Side-chain edits to a nanobody designed against the chaperone NapD

Target, NapD from Gammaproteobacteria: MSTGDEYHVASFVALVDHDEVSNVRSHIETLPGGEVHIQSETGKLVFTIEAPTHNHIAKQMDLLKDLQGMLSLAPVYHQYISE

Starting nanobody (both chains are numbered sequentially): QVQLQESGGGLVAAGGSLRLSCAASGNTSRIHRMGWYRQAPGKERELVASISRKGIINYADSVKGRFTISRDNAKNTVYLAMASLKPEDTAVYYCAAMRLDFNLERLVVTLEFPYWGQGTQVTVSS

The two are predicted to dock like this:
């Protein structure tokens, strides 16, 4: 019987106020498991959060929705691996 | 294409130590998660340990406290320090690596299916 943990990765698209893009990007980059991969000229950020559990990712998403300059936040894809 | 080369396997007495290495070559940009799996005769392949580029680590319960995974991101190399080895650790150990896939049209980043090494034998004698 496997005793390993799961490994979760979720991908998000955020639309961010142009005056706040650097701050939001920095916040995401400091999250455990957060990483911004794409930043468009129009203020969209494509980023991932990786975590050992689904609940960790959900909690981070809820906090990010309230971040200054976050105009919209959409989860696009969620995958996990039974490790 | 990613090629993975394991090294460091061998025969060791119970209670002993080994250090496995796995170097990635080829298209190594965006390698994100690397890890070690093992397969003993007659058993399914199982996770031993895995680590992401950002340092998120999983261990199998059977190796916690005895094995340590680490990586050198600049070299695209992952290591497994194995201590307090037991006969039940005997297996072929496989390196795995997963790349990120960027889809700019859909604005999504996903983790690809793993690339696998050829494996290295670890044998722990009683």

All structures and changes in binding described here were predicted by computation, not measured.

Round 1. K54R+L111R ranked far worse than the starting design, which remained the baseline. In CDR2, Lys54 had formed a salt bridge with target Glu29 and a hydrogen bond to the Gly34 backbone. In CDR3, Leu111 had packed against target Tyr7 and made a backbone hydrogen bond to Gln79. The edited nanobody could not be placed reliably, leaving the cause unresolved.

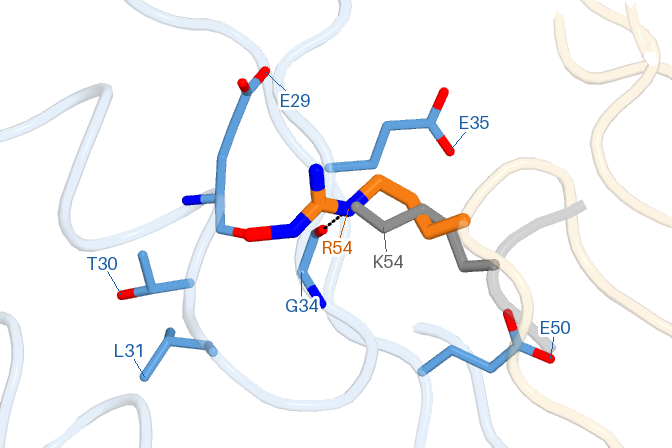
K54R near target Glu29, Gly34 and Glu35, with the old side chain gray, the new one orange and target residues blue. These views use one predicted model apiece and draw its polar contacts as dashes; some don't hold up in repeat predictions, and the text doesn't count them.

Round 2. With L104V, predicted affinity fell. Leu104 in CDR3 had rested against target Ile38, whereas valine only grazed it. Being one carbon shorter, valine probably lacked the reach for this hydrophobic contact.

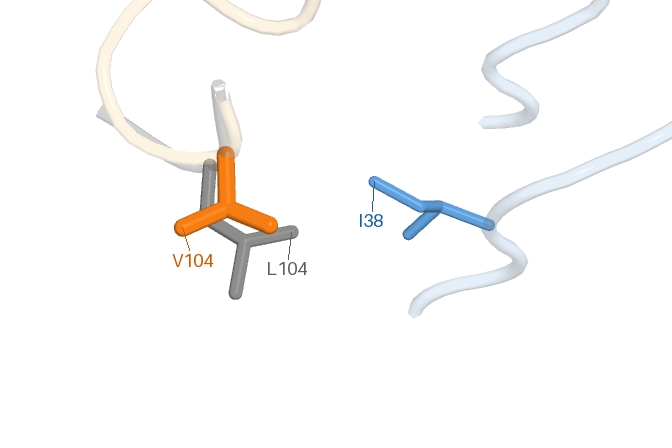
L104V beside target Ile38.

Round 3. Y59R+L100E ranked far worse. Tyr59 in CDR2 had only brushed target Gly4, and Leu100 in CDR3 was equally marginal at target His37. No dependable complex emerged once both were charged, a result their slight contacts did not explain.

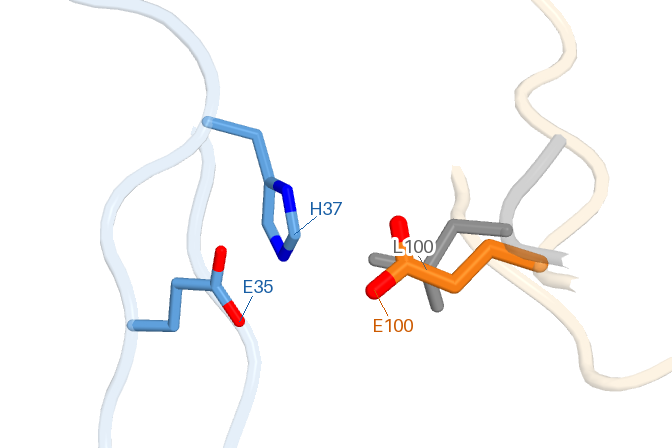
L100E near target Glu35 and His37.

Round 4. V109T caused a large fall in predicted affinity. Val109 in CDR3 had packed against target His37 and Thr48 while its backbone hydrogen-bonded to Ser11. Threonine kept that bond and added another to Ser11, but lost the packing. Binder His32 also lost its hydrogen bonds to target Tyr7 and Glu50, and binder Ile56 left Tyr7. Since threonine resembles valine in shape, the site appeared to prefer a methyl group to a hydroxyl.

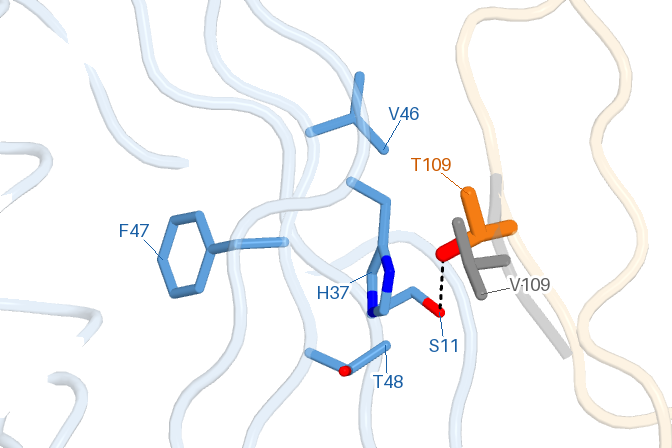
V109T among target Ser11, His37 and Thr48.

Round 5. S50Y ranked better and became the baseline. Ser50 in CDR2 had hydrogen-bonded to target Glu83; tyrosine instead packed against target Tyr7, and this meeting of aromatic rings plausibly supplied the gain. Nearby, binder Tyr37 gained a hydrogen bond to Glu83 as binder Asn58 lost one. Binder His32 gained packing against target Glu50 but lost its bond to Tyr7, and binder Ile56 lost its Tyr7 contact.

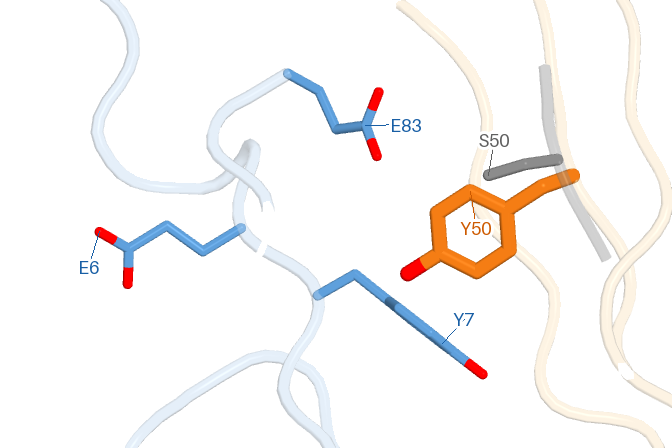
S50Y with target Glu6, Tyr7 and Glu83.

Round 6. Predicted affinity fell steeply with R33K+R53N. Arg33 in CDR1 had lain against target Tyr7 and formed a salt bridge with Glu83, while Arg53 in CDR2 had paired with target Glu35. The variant had no reliable placement. Lysine keeps the charge but lacks arginine's flat guanidinium group, and asparagine is short and neutral, so either could have contributed.

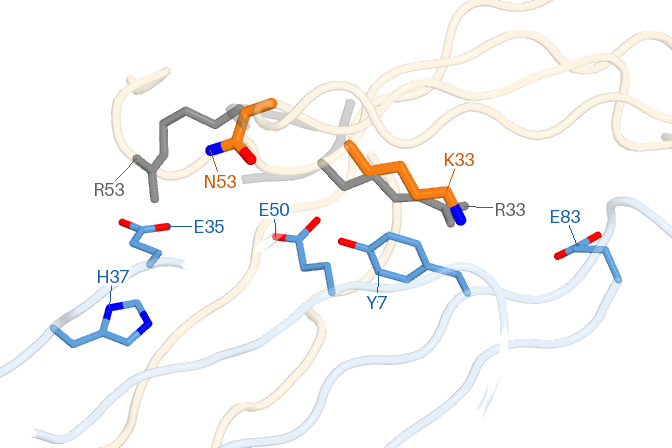
R33K+R53N near target Tyr7, Glu35 and Glu83.

Round 7. I56L+E112S raised predicted affinity, and both edits were carried forward. Ile56 in CDR2 had contacted target Gly33 and Glu50; leucine, which branches farther from the backbone, reached Tyr7, Glu50, Ala51 and Pro52. Binder Phe102 also gained packing against target Ile38. CDR3 position 112 made no lasting contact in either form. The broader packing was a plausible cause, but so was removing a negative charge near an acidic target.

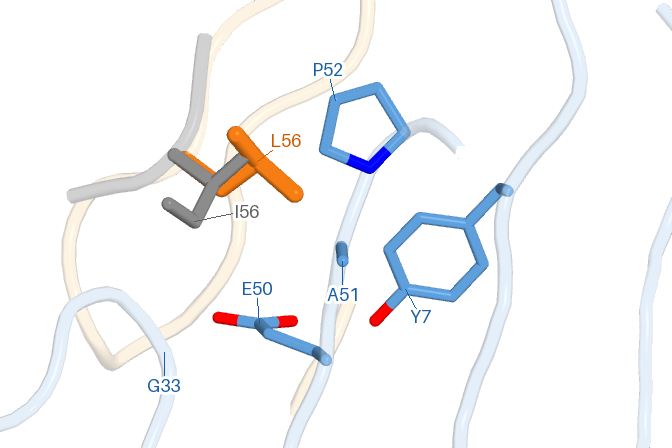
I56L among target Tyr7, Gly33, Glu50, Ala51 and Pro52.

Round 8. Y50W+V109N ranked far below the baseline. Tryptophan kept the packing against target Tyr7, added Pro52 and hydrogen-bonded to Asp5. Asn109 gave up target Ser11, His37 and Thr48 for packing and a hydrogen bond at Val9. The nanobody shifted, with its Arg33, Tyr37 and Leu47 all moving from target Glu83 to Asp5. Either the bulkier ring or the polar amide may have displaced it.

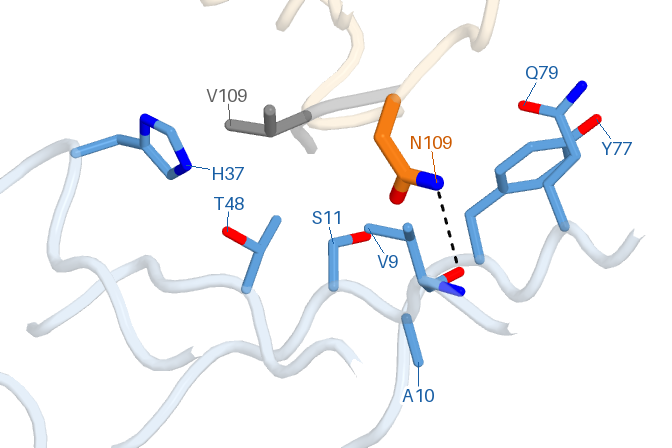
V109N near target Val9, Ser11, His37 and Thr48.

Round 9. M98W+V109T also ranked far worse. In CDR3, Trp98 packed against target Ile81 as methionine had, and binder Arg33 and Leu111 joined it there. This time Thr109 retained valine's contacts with target Ser11, His37 and Thr48, so lost contacts did not explain the result. V109T had been costly alone and may have been so again, perhaps through burial of its hydroxyl.

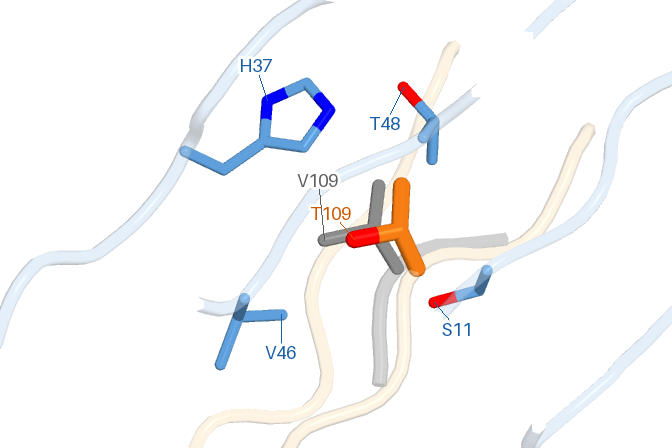
V109T with target Ser11, His37, Val46 and Thr48.

Round 10. K54R+L111D sharply lowered predicted affinity. Lys54 had paired with target Glu29 and lain against Glu35, while Leu111 had contacted target Tyr7 and Gln79. As in round 1, no trustworthy complex was obtained. Both variants put a charge at a hydrophobic contact, but both also carried K54R, so the effects could not be separated.

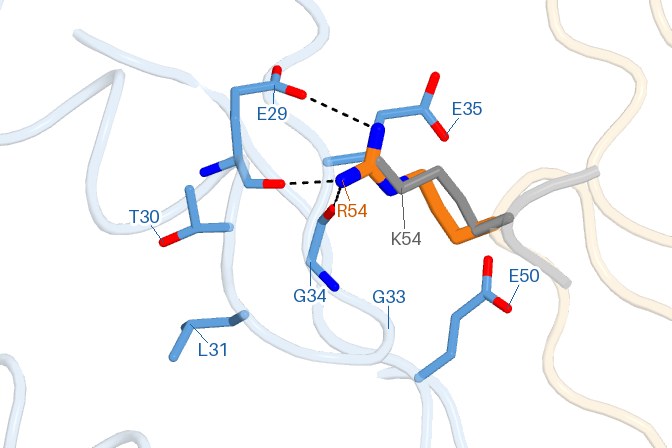
K54R near target Glu29, Gly34 and Glu35.

Round 11. L56Y+T110N ranked far worse. Tyr56 kept only target Glu50, losing leucine's contacts with Tyr7, Ala51 and Pro52, and binder Phe102 left target Ile38. In CDR3, Asn110 packed against target Tyr77 as threonine had. The contacts suggested that a rigid ring fitted poorly at position 56, although that edit was not tested alone.

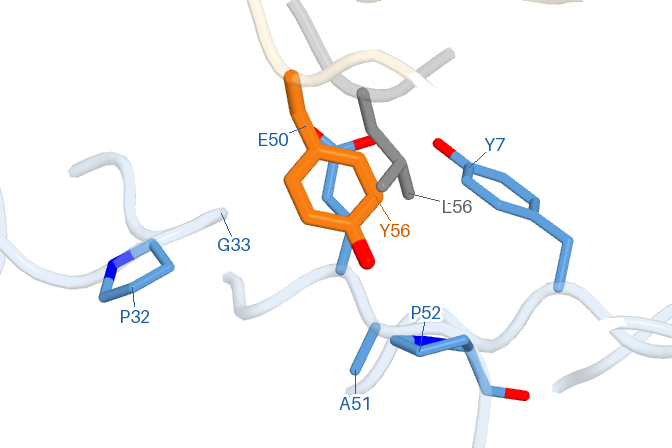
L56Y near target Tyr7, Glu50, Ala51 and Pro52.

Round 12. N58D left the ranking essentially unchanged and was not kept. Asn58 in CDR2 had hydrogen-bonded to target Asp5, whereas aspartate merely skimmed Gly4. That bond, made to a loop near the target's N-terminus, apparently contributed little.

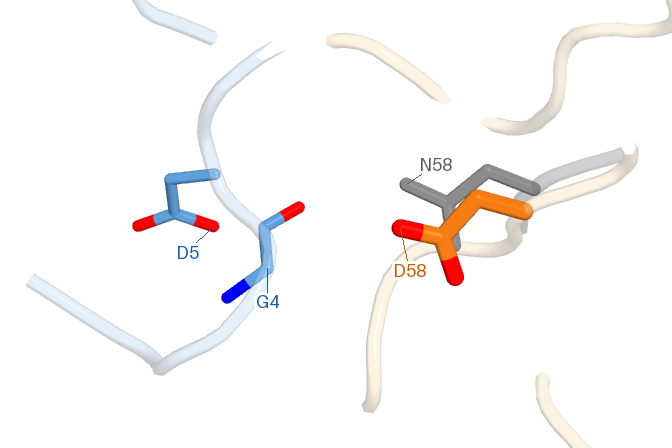
N58D beside target Gly4 and Asp5.

Round 13. Predicted affinity held steady with T110I, and the baseline stood. Isoleucine packed against target Tyr77 just as threonine had. Both are beta-branched, and this contact seemed to need neither the hydroxyl nor extra hydrophobic bulk.

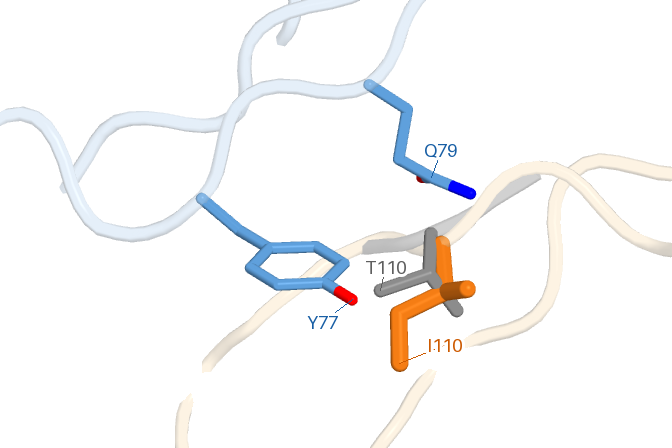
T110I beside target Tyr77 and Gln79.

Round 14. R33H+V109I produced a large drop in predicted affinity. Arg33 had engaged target Tyr7 and Glu83, and Val109 had contacted target Ser11, His37 and Thr48. The variant's position on NapD was too uncertain to interpret. Histidine is shorter than arginine and mostly neutral, while isoleucine may have crowded valine's site.

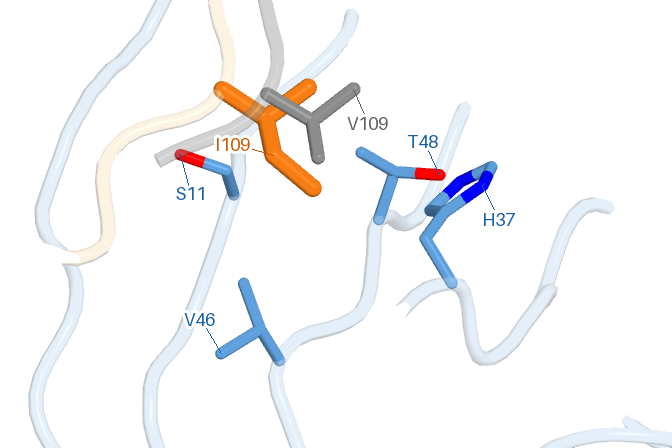
V109I among target Ser11, His37, Val46 and Thr48.

Round 15. R33Y alone ranked far worse. Tyrosine kept the packing against target Tyr7 and added Ile81, but could not form the salt bridge with Glu83. Binder Tyr37 lost its hydrogen bond to Glu83 too. New contacts from binder Leu47 to target Asp5 and binder Tyr50 to target Glu6 did not compensate. With round 6, this suggested a need for arginine's combination of charge and shape.

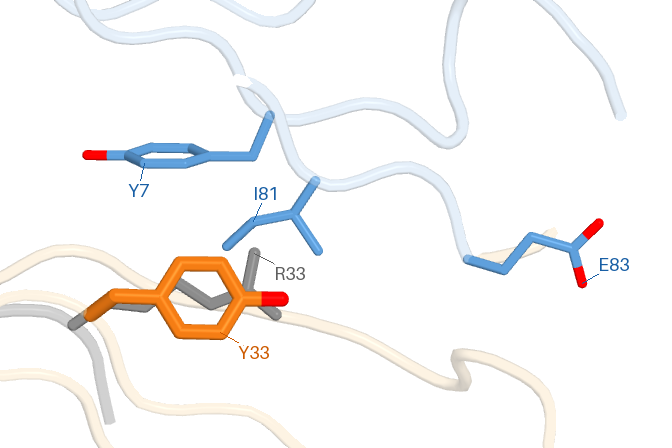
R33Y with target Tyr7, Ile81 and Glu83.

Round 16. L56M+F102H ranked better and became the baseline. Met56 retained leucine's packing against target Tyr7, Glu50, Ala51 and Pro52. In CDR3, His102 lay against target His37 and Ile38 as phenylalanine had. Binder Tyr37 lost its hydrogen bond to target Glu83. The contacts did not account for the gain, and neither edit could be credited separately.

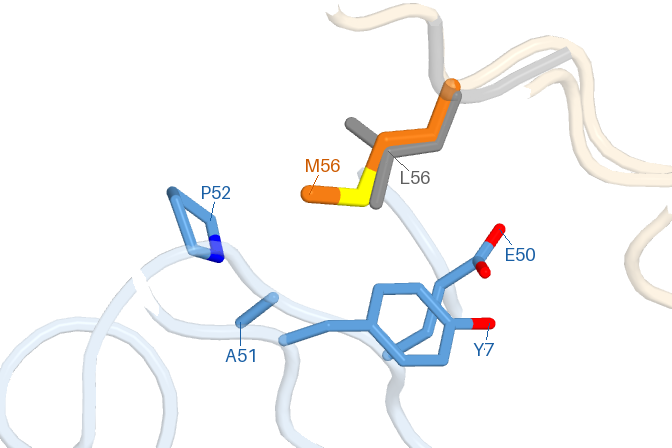
L56M among target Tyr7, Glu50, Ala51 and Pro52.

Round 17. With S52K+R53A, predicted affinity fell substantially. In CDR2, Lys52 replaced serine's hydrogen bond to target Glu50 with a salt bridge, while Ala53 lost arginine's bridge to target Glu35. Binder Lys54 took up Glu35 but released the Gly34 backbone. Binder Met56 lost target Tyr7 and Glu50, and binder Leu111 gained target Val9. The new charge pairs apparently did not make up for the disturbed CDR2 fit.

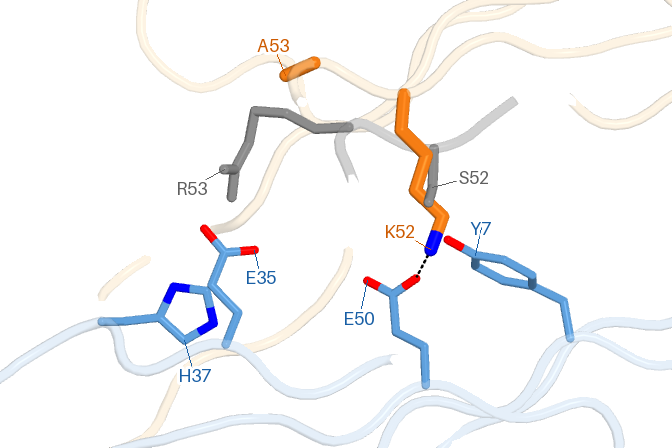
S52K+R53A near target Tyr7, Glu35 and Glu50.

Round 18. Y50I+L107T ranked far worse. Ile50 lost the packing against target Tyr7 and only brushed Glu83. In CDR3, Thr107 contacted target Val13 instead of leucine's partner, Val46. Hydrogen bonds returned from binder His32 to target Tyr7 and from binder Asn58 to target Glu83, and binder Asp61 met target Thr3. Either smaller side chain could have weakened the modelled packing.

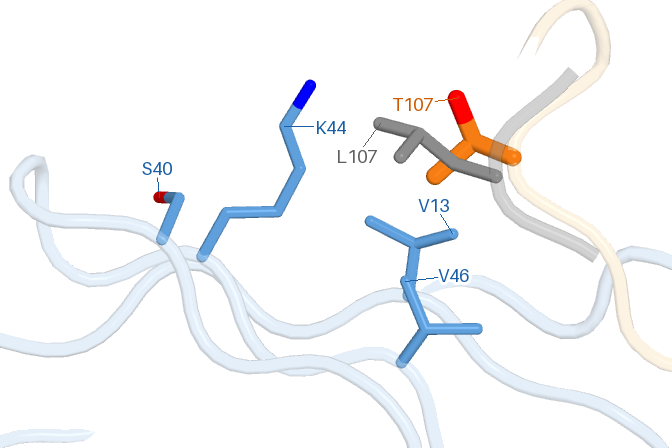
L107T near target Val13 and Val46.

The best design was the round 16 baseline, which carried S50Y, I56M, F102H and E112S. It ranked far better than the start and had a confidently predicted interface.

Final nanobody: QVQLQESGGGLVAAGGSLRLSCAASGNTSRIHRMGWYRQAPGKERELVAYISRKGMINYADSVKGRFTISRDNAKNTVYLAMASLKPEDTAVYYCAAMRLDHNLERLVVTLSFPYWGQGTQVTVSS

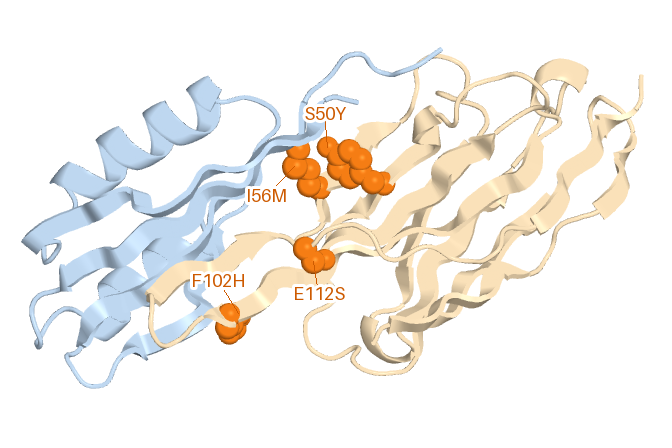
The whole final complex, with the target pale blue, the binder pale orange and side chains that differ from the start as orange spheres.

Overall, the predictions favored a binder that packed around target Tyr7 and met the surrounding glutamates with basic or hydrogen-bonding side chains. Single edits supported Tyr50 against Tyr7, and Arg33 against both Tyr7 and Glu83. Binder Arg53 and Lys54 paired with target Glu35 and Glu29, and binder His32 and Ser52 hydrogen-bonded to target Glu50. Evidence from paired edits favored leucine or methionine at binder position 56.

Along the target's strands, the predictions favored closely fitting, mostly nonpolar CDR3 side chains: Val109 at His37 and Thr48, and Leu104 at Ile38. Binder Leu107 at target Val46 and binder Leu111 at target Tyr7 also packed there, though neither was tested alone. Backbone hydrogen bonds to target Ser11 and Gln79 accompanied this packing. Binder positions 58 and 110 each tolerated a substitution.

The clearest changes to avoid were replacing Arg33, making position 109 polar and shortening Leu104. Added charge at positions 59, 100 or 111 and a ring at position 56 were also suspect, but only as parts of pairs. An extra hydrogen bond or salt bridge did not raise predicted affinity when it came at the expense of the existing fit.